The binder covers a largely helical surface, with acidic side chains beside hydrophobic ones, on a Bacillaceae protein containing a replicative helicase inhibitor G39P N-terminal domain. The binder is a nanobody, numbered sequentially along its chain. Every structure and binding effect here comes from computer prediction, not measurement.

Target: MKYEKAFEIVDMLEELYAPKFKVTKRKLDVWIPALERMDYEKVKANVTEHALRYPYSPVISDIAAYEEEEDDFMEKVEQWKREAAAVPPEVKREFFQKFEELLRRWER

Starting nanobody: QVQLQESGGGLVQAGGSLRLSCAASEHIDGIRRLGWFRQAPGKEREFVAAIYLSSGVTYYADSVKGRFTISRDNAKRTQYLQMSSLKPEDTAVYYCAAFVRGKNSLGPEYLSYWGQGTQVTVSS

Folding the sequences together gives this model.
């Protein structure tokens, strides 16, 4: 994702988990480059699901998700095995529908 | 209505310097961070620099790191981008932005204010 989108993810986490998610120079130096390598829409969905399930602030591995390409499939499988929050697409779809309803209320 | 206004853009030779200013028309409550972005013709908008209001933490795109400095003056409701060692690749319309906290949110909300943009042109 672009840096603008990476900052949106950090903003989401600060909003959802403050004061448990604090923005520091060291955190940005690690999180922003890491997020740049990830898929924005998938990470956003993972952050949303984590926030609905857990009260504690996530670490990077809890929300990490990468763009799916044919040559990247095995790498993605290994990433999901390492992440506690590896979420199947069908679960994300159901969550997304519920979350969008909440966002419509929130925007008013 | 809150308005952001950039100033200080213009034409400069490669290796030169400019300071961009961004002023808000009125006070904005709950600003989380301020930022600068740029867009060259035919390209997507890209991040340049950010500063967090409460901590003063700054972050820069790799392409501008060590050459650009973001700062703020809270008393004047103004942010600045000091640009030095300018390159032709820095030619773009530069936008300032202010990102505020959500008001009543169980999920993510991004409230952002954007300026109109100021042209920076770096000649070789």
């Amino acid at each position: 994702m672009k840096y603008e989108k990476a900052f949106e993810i950090v903003d989401m986490l600060e909003e959802l988990y403050a004061p448990k998610f604090k923005v520091t120079k060291r955190k940005l130096d690690v999180w922003i480059p890491a997020l740049e390598r990830m898929d924005y829409e998938k990470v956003k969905a993972n952050v949303t699901e984590h926030a609905l399930r857990y009260p504690y602030s996530p670490v990077i591995s809890d929300i990490a998700a990468y763009e799916e390409e044919e040559d990247d499939f095995m790498e993605k499988v290994e990433q999901w095995k390492r992440e506690a929050a590896a979420v199947p697409p069908e679960v994300k779809r159901e969550f997304f529908q519920k979350f969008e309803e909440l966002l419509r209320r929130w925007e008013r | 209505q809150v308005q952001l206004q950039e100033s200080g853009g213009g034409l400069v030779q490669a290796g030169g310097s400019l300071r961009l200013s961004c002023a808000a028309s009125e006070h904005i409550d709950g600003i989380r961070r301020l930022g600068w972005f740029r867009q060259a013709p035919g390209k997507e908008r890209e991040f340049v620099a950010a500063i967090y209001l409460s901590s003063g933490v700054t972050y820069y795109a790799d392409s501008v790191k060590g050459r650009f400095t973001i700062s703020r003056d809270n008393a004047k409701r103004t942010q600045y981008l000091q640009m030095s060692s300018l390159k032709p690749e820095d030619t773009a319309v530069y936008y300032c932005a202010a990102f505020v906290r959500g008001k009543n949110s169980l999920g993510p909300e991004y409230l952002s204010y954007w300026g109109q943009g100021t042209q920076v042109t770096v000649s070789s």

Each candidate edits the template, the best design so far. Residues are the nanobody's unless marked as the target's.

What follows from Arg33Lys and Arg101Asn, when Arg33 packs against target Phe7 and salt-bridges target Asp11, and Arg101 grazes target Glu15?

Prediction: Binding is diminished. Lys33 keeps the salt bridge, but both it and Ala50 lose target Phe7, suggesting that charge alone is not enough here.

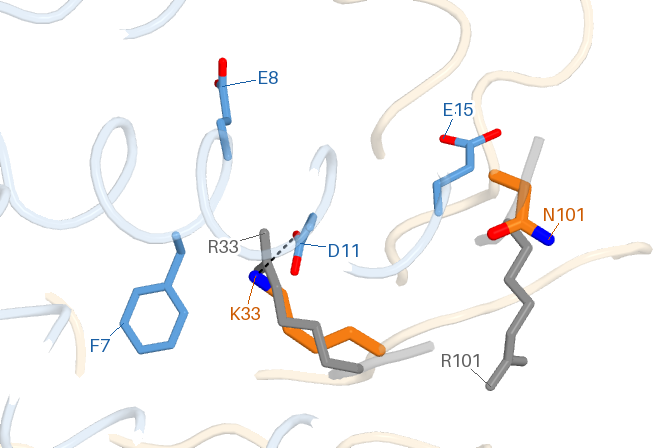
Arg33Lys and Arg101Asn near target Phe7, Asp11 and Glu15, with old side chains gray, new ones orange and target residues blue. Throughout, dashed lines are the polar contacts of just the one model drawn; a bond that most other predictions lack is treated as absent in the text.

What about Ser55Thr, Ser105Arg and Gly107Tyr, where only Ser105 touches the target, lightly, at Glu15?

Prediction: Binding is essentially unchanged, and the template stays. Tyr107 reaches target Thr48, while Thr55 and Arg105 make glancing contacts, all apparently too peripheral to matter.

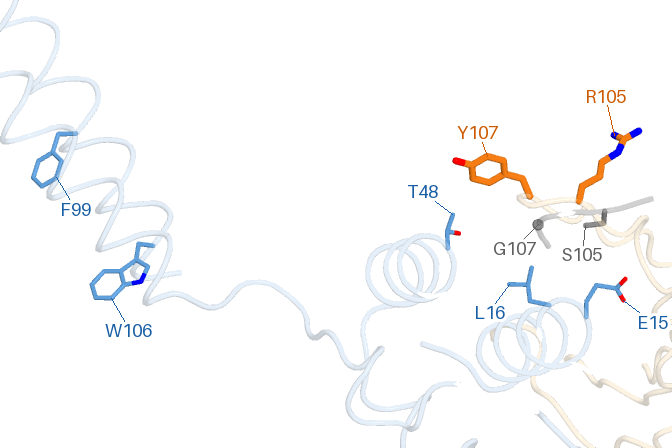
Ser105Arg and Gly107Tyr near target Glu15, Leu16 and Thr48.

How do Leu53Val and Ser105Ala fare, with Leu53 lacking stable contact and Ser105 brushing target Glu15?

Prediction: They boost binding and enter the template. Ala105 packs against target Glu15 and Tyr52 against target Asp11, so a snugger fit may outweigh a hydrogen bond lost by Tyr110.

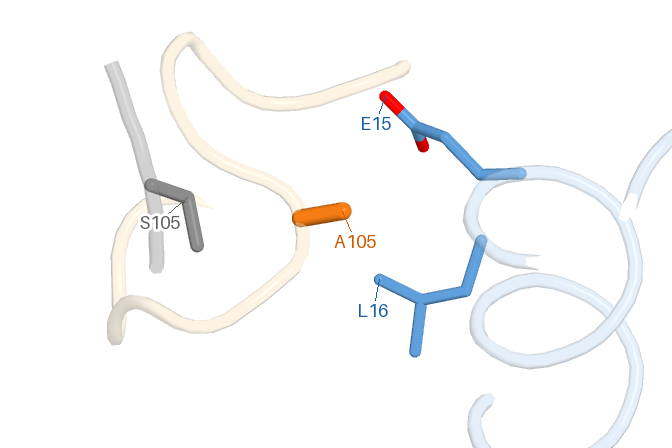
Ser105Ala, overlaid beside target Glu15 and Leu16.

What do Ile31Leu and Gly102Ala do, when Ile31 has no lasting contact and Gly102 skims target Glu15?

Prediction: Binding gets a boost, and both edits are kept. Neither new residue holds a contact, but Pro108 gains target Leu16 and Tyr110 hydrogen-bonds to the backbone of target Asp11 and Met12. The effect may come indirectly, through loop shape.

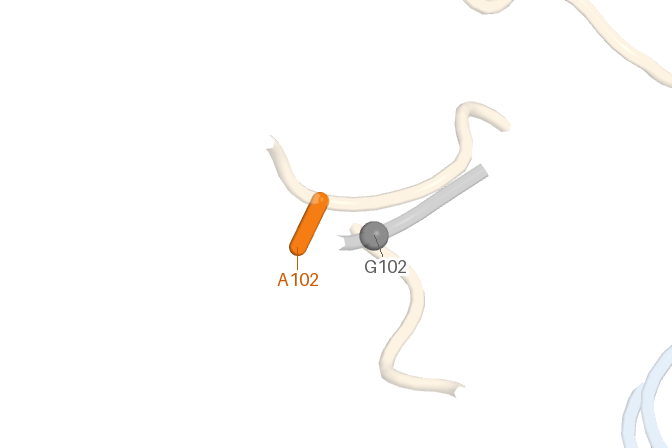
Gly102Ala, with no target residue near enough to show.

Val57 rests on target Thr24, Phe99 on target Glu4, and Pro108 on target Met12, Glu15 and Leu16. What comes of Val57Thr, Phe99Pro and Pro108Phe?

Prediction: Binding is sharply diminished. Thr57 and Phe108 still make contact, but Pro99 does not, and Arg45 loses its salt bridge to target Glu4. Relocating a proline may distort the CDR3 loop.

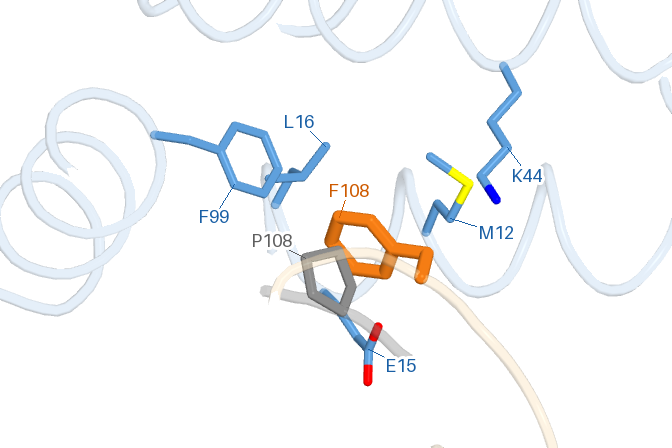
Pro108Phe, overlaid near target Met12, Glu15 and Leu16.

And Phe99Leu with Arg101Lys, where Phe99 meets target Glu4 and Arg101 packs and salt-bridges with target Glu15?

Prediction: The pair greatly diminishes binding. Lys101 retains only the salt bridge and Leu99 merely grazes target Asp11. Tyr52, Pro108 and Tyr110 also shed contacts, suggesting looser packing overall.

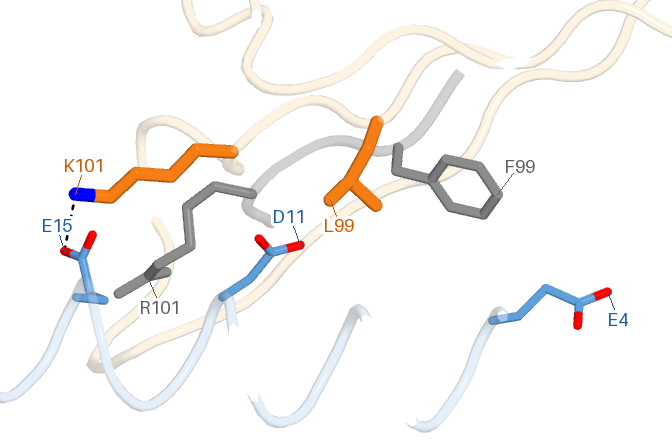
Arg101Lys and Phe99Leu near target Glu4, Asp11 and Glu15.

Arg33 engages target Phe7 and Asp11, Tyr59 covers target Phe7, Leu28 and Ile32, and Phe99 meets target Glu4. How do Arg33Leu, Tyr59Ser and Phe99Leu perform?

Prediction: Binding is heavily diminished. Both leucines touch target Phe7, but Leu33 cannot form a salt bridge, and Ser59 seems too small to cover the hydrophobic patch. Phe47 and Ala50 lose target Phe7 too.

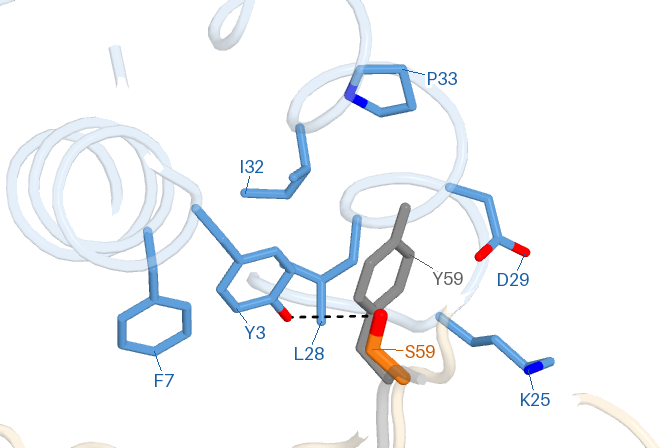
Tyr59Ser facing target Tyr3, Phe7, Leu28 and Ile32.

Tyr52 packs on target Phe7, Asp11, Val23 and Leu28 and hydrogen-bonds to that aspartate, while Arg101 and Pro108 both contact target Glu15. What happens with Tyr52Met, Arg101His and Pro108Trp?

Prediction: These edits strongly diminish binding. His101 hydrogen-bonds to target Glu15, but Trp108 loses contact and Met52 only brushes target Glu14. Methionine probably cannot replace tyrosine's ring and hydroxyl.

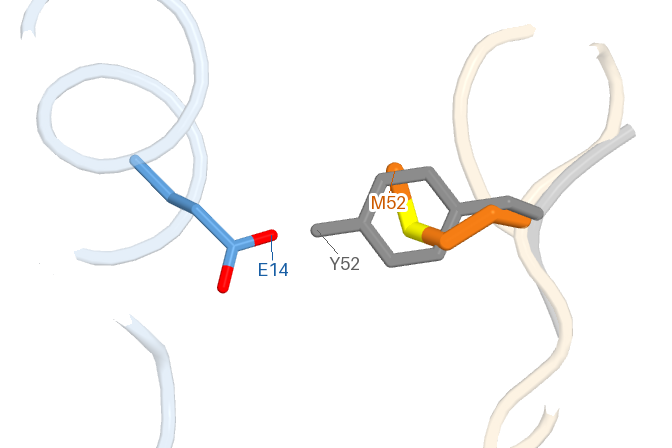
Tyr52Met, overlaid beside target Glu14.

What about Ala102Gly and Tyr110Lys, when Ala102 has no stable contact and Tyr110 engages target Glu8, Asp11, Met12 and Glu15?

Prediction: Together they diminish binding. Lys110 finds no lasting partner, and Tyr52 loses target Asp11. The lost contacts or glycine's flexibility could be responsible.

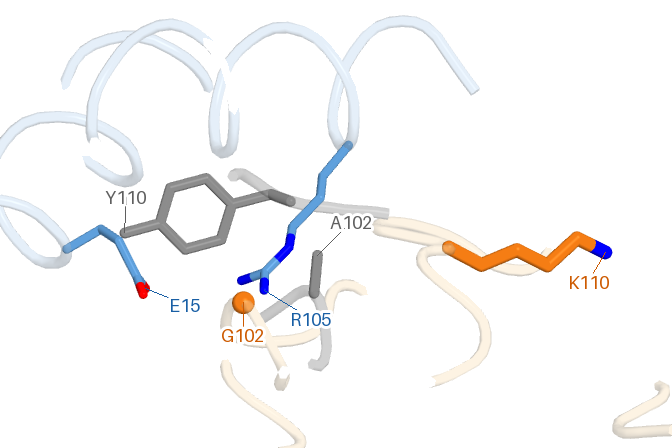
Tyr110Lys and Ala102Gly, overlaid near target Glu15 and Arg105.

Arg32 salt-bridges target Glu14, Tyr52 spans target Phe7, Asp11, Val23 and Leu28, and Arg101 pairs with target Glu15. Where do Arg32His, Tyr52Leu and Arg101His lead?

Prediction: Binding is severely diminished, with no reliable docking. Mostly neutral histidines are likely poor partners for these acids, and leucine offers no hydroxyl.

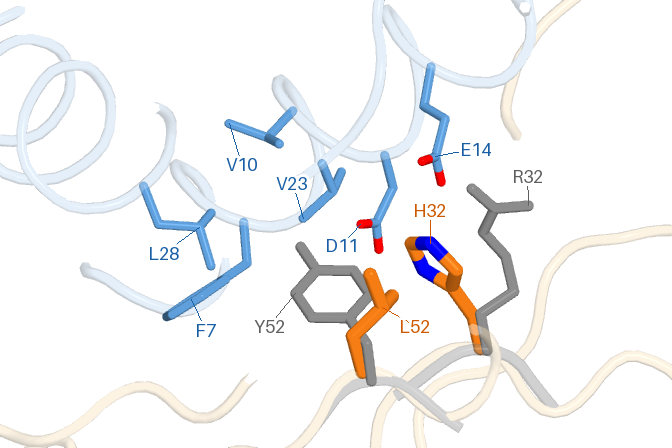
Tyr52Leu and Arg32His on the template's pose, near target Phe7, Asp11 and Glu14.

Arg33 and Tyr52 each contact target Phe7 and Asp11. What is the effect of Arg33Tyr and Tyr52Asn?

Prediction: They diminish binding drastically, leaving the placement uncertain. Removing both a positive charge and the ring at 52 plausibly undermines the central interface.

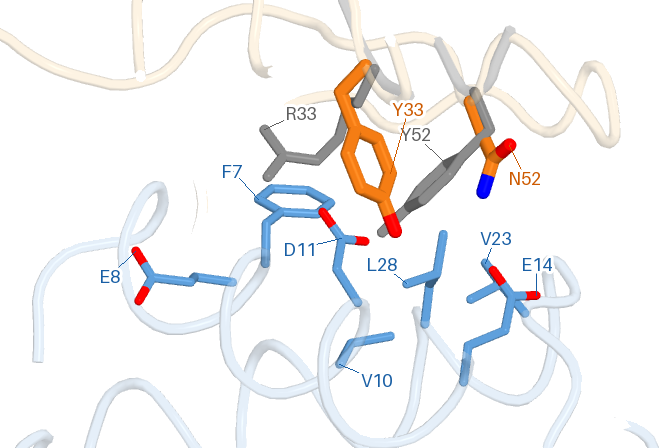
Tyr52Asn and Arg33Tyr on the template's pose, near target Phe7 and Asp11.

Thr58 has no stable contact, Arg101 pairs with target Glu15, and Tyr110 engages target Glu8, Asp11, Met12 and Glu15. What do Thr58Trp, Arg101Asn and Tyr110Lys bring?

Prediction: The trio boosts binding and joins the template. Trp58 packs against target Lys25, whose long side chain suits an aromatic face. Asn101 only grazes target Glu15 and Lys110 holds no contact, but the Ala102 backbone now hydrogen-bonds to that glutamate. Arg101Asn and Tyr110Lys each appeared in a losing candidate, so Trp58 or a rearranged CDR3 may explain the gain.

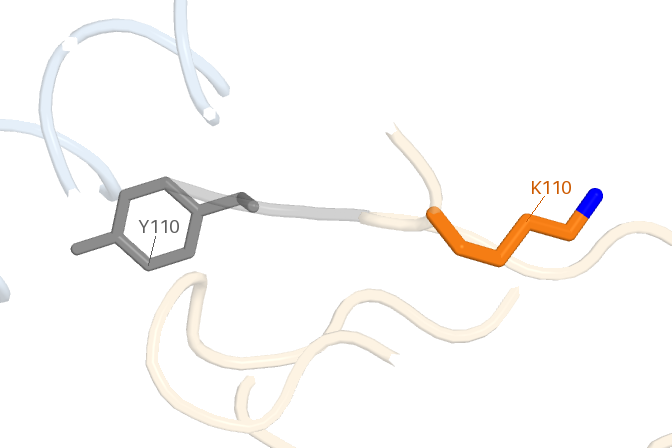
Tyr110Lys, overlaid, with no target residue within drawing range.

Arg33 holds target Phe7 and Asp11, Tyr59 covers target Tyr3, Phe7, Leu28 and Ile32, and Pro108 skims target Arg105. How do Arg33Gly, Tyr59Thr and Pro108Trp compare?

Prediction: Binding is diminished. The pose shifts, Trp108 meets target Met12, Thr59 keeps only target Leu28, and Gly33 has no salt bridge. The smaller residues probably leave target Phe7 poorly covered.

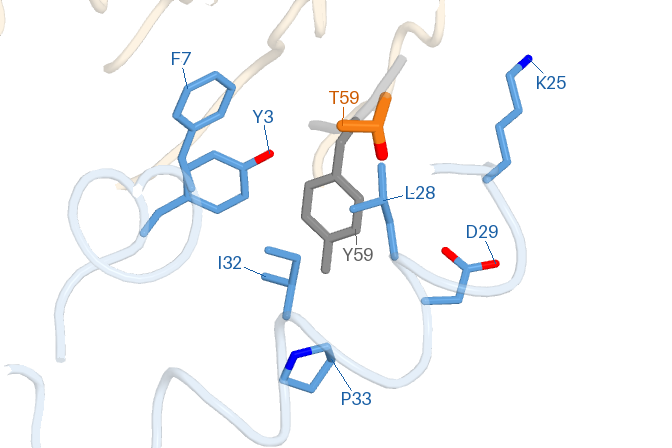
Tyr59Thr facing target Tyr3, Phe7, Leu28 and Ile32.

What of Tyr52Asp, Phe99Leu and Leu111Ser, when Tyr52 lies on target Phe7, Val23 and Leu28, Phe99 brushes target Asp11, and Leu111 packs on target Trp106?

Prediction: Binding is greatly diminished, and no dependable pose emerges. Asp52 would bring negative charge near target Asp11, while serine gives up hydrophobic packing.

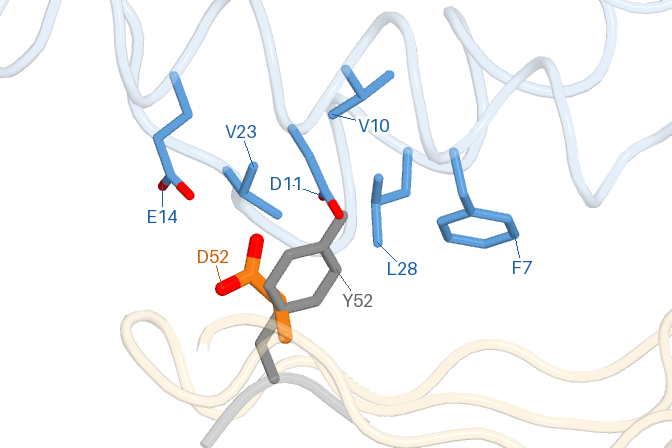
Tyr52Asp on the template's pose, near target Phe7, Asp11 and Leu28.

And Tyr59His with Leu111Val, where Tyr59 covers target Tyr3, Phe7, Leu28 and Ile32, and Leu111 meets target Trp106?

Prediction: Even these modest edits diminish binding sharply, and the docking is unreliable. Both shorten a side chain facing hydrophobic surface, though either could be the cause.

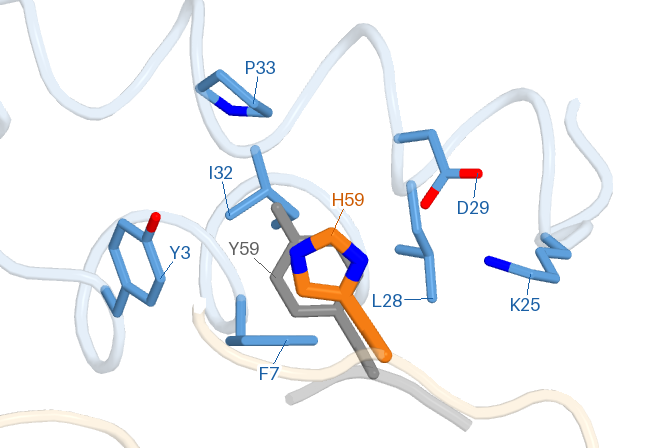
Tyr59His facing target Tyr3, Phe7, Leu28 and Ile32.

Arg32 packs along target Asp11, Glu14 and Glu15, Asn101 grazes target Glu15, and Asn104 grazes target Arg105. What follows from Arg32Lys, Asn101Ser and Asn104Thr?

Prediction: The combination diminishes binding. Lys32 salt-bridges both glutamates but packs less widely, while Ser101 and Thr104 remain marginal. The contacts do not clearly explain the drop.

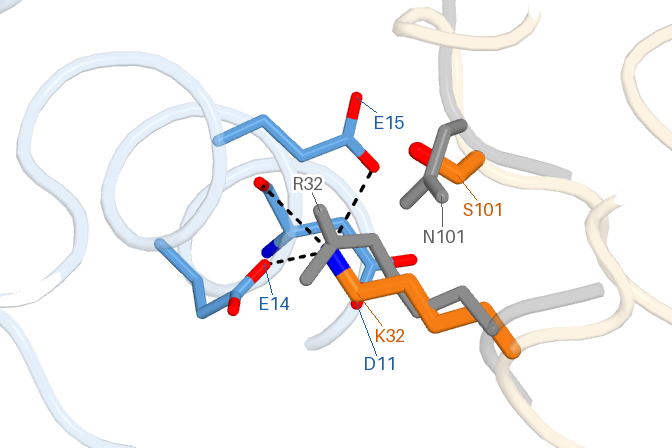
Arg32Lys and Asn101Ser near target Asp11, Glu14 and Glu15.

Ala102 packs on target Arg105 and Trp106, its backbone hydrogen-bonding to target Glu15 and Arg105, and Pro108 skims target Arg105. What do Ala102Tyr and Pro108Trp do?

Prediction: They diminish binding. Tyr102 still packs and Trp108 touches lightly, but positions 102 and 103 lose their backbone hydrogen bonds. Added bulk may hold the loop away.

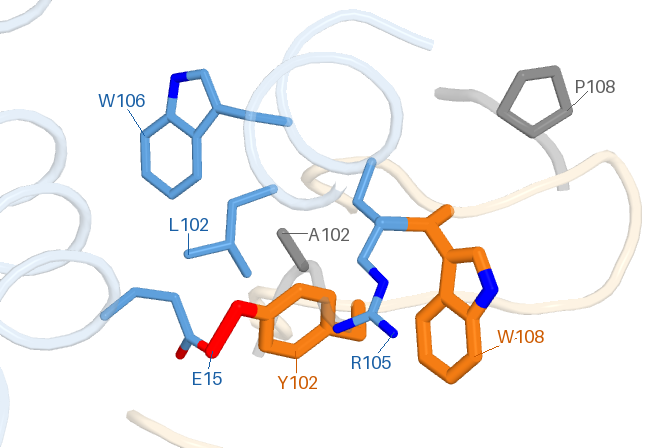
Ala102Tyr and Pro108Trp near target Glu15, Arg105 and Trp106.

Arg33 engages target Phe7 and Asp11, Val57 rests on target Thr24 and Lys25, and Trp58 shares that lysine. How do Arg33Met, Val57Glu and Trp58Ile fare?

Prediction: Binding is steeply diminished, with no trustworthy placement. Losing both a salt bridge and an aromatic face is a plausible cause.

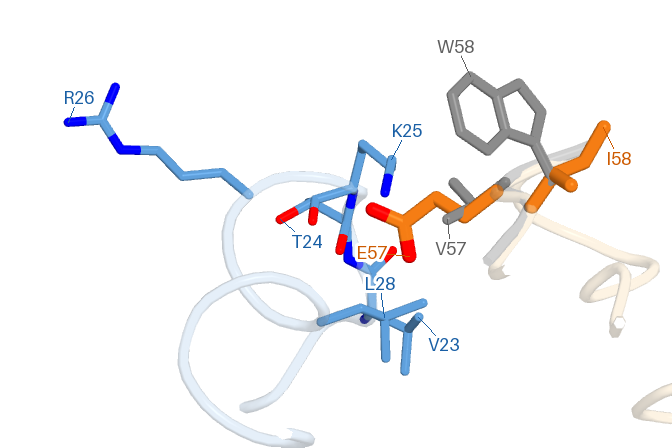
Val57Glu and Trp58Ile on the template's pose, near target Thr24 and Lys25.

What results from Arg32His and Tyr52Leu, with Arg32 salt-bridging target Glu14 and Tyr52 contacting target Phe7, Asp11, Val23 and Leu28?

Prediction: Binding is greatly diminished, again without a reliable pose. Here the pair does so without Arg101His, suggesting that the charge at 32, the tyrosine at 52, or both are needed.

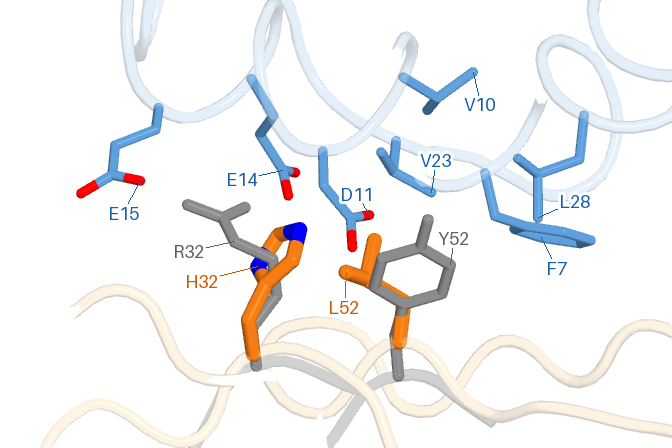
Tyr52Leu and Arg32His on the template's pose, near target Phe7, Asp11 and Glu14.

The best design carries Ile31Leu, Leu53Val, Thr58Trp, Arg101Asn, Gly102Ala, Ser105Ala and Tyr110Lys. It has a confidently modelled interface and is predicted to bind far better than the starting nanobody.

Final nanobody: QVQLQESGGGLVQAGGSLRLSCAASEHIDGLRRLGWFRQAPGKEREFVAAIYVSSGVWYYADSVKGRFTISRDNAKRTQYLQMSSLKPEDTAVYYCAAFVNAKNALGPEKLSYWGQGTQVTVSS

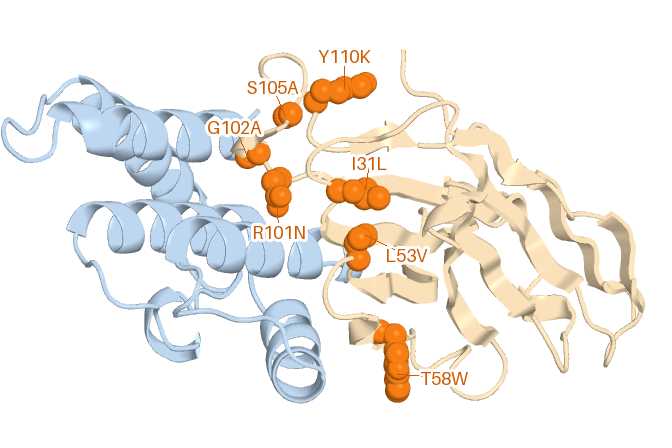
The final complex, with the target pale blue, the binder pale orange and changed side chains as orange spheres.

The predictions favor aromatic cover for the hydrophobic patch around target Phe7, supplied by Phe47, Tyr52 and Tyr59, with Tyr52 also hydrogen-bonding to target Asp11. They favor arginines at 32 and 33, which combine packing with salt bridges to target Glu14 and Asp11. At the edges, Glu44 and Arg45 pair with target Lys2 and Glu4, and Val57 and Trp58 pack against target Lys25. In CDR3, the preference is for a small alanine at 102, backbone hydrogen bonds to target Glu15 and Arg105, and Leu111 against target Trp106.

The predictions argue against shrinking either tyrosine, neutralizing either arginine, replacing Phe99 or crowding positions 102 and 108. Because every candidate combines edits, these are patterns across candidates rather than isolated effects of single residues.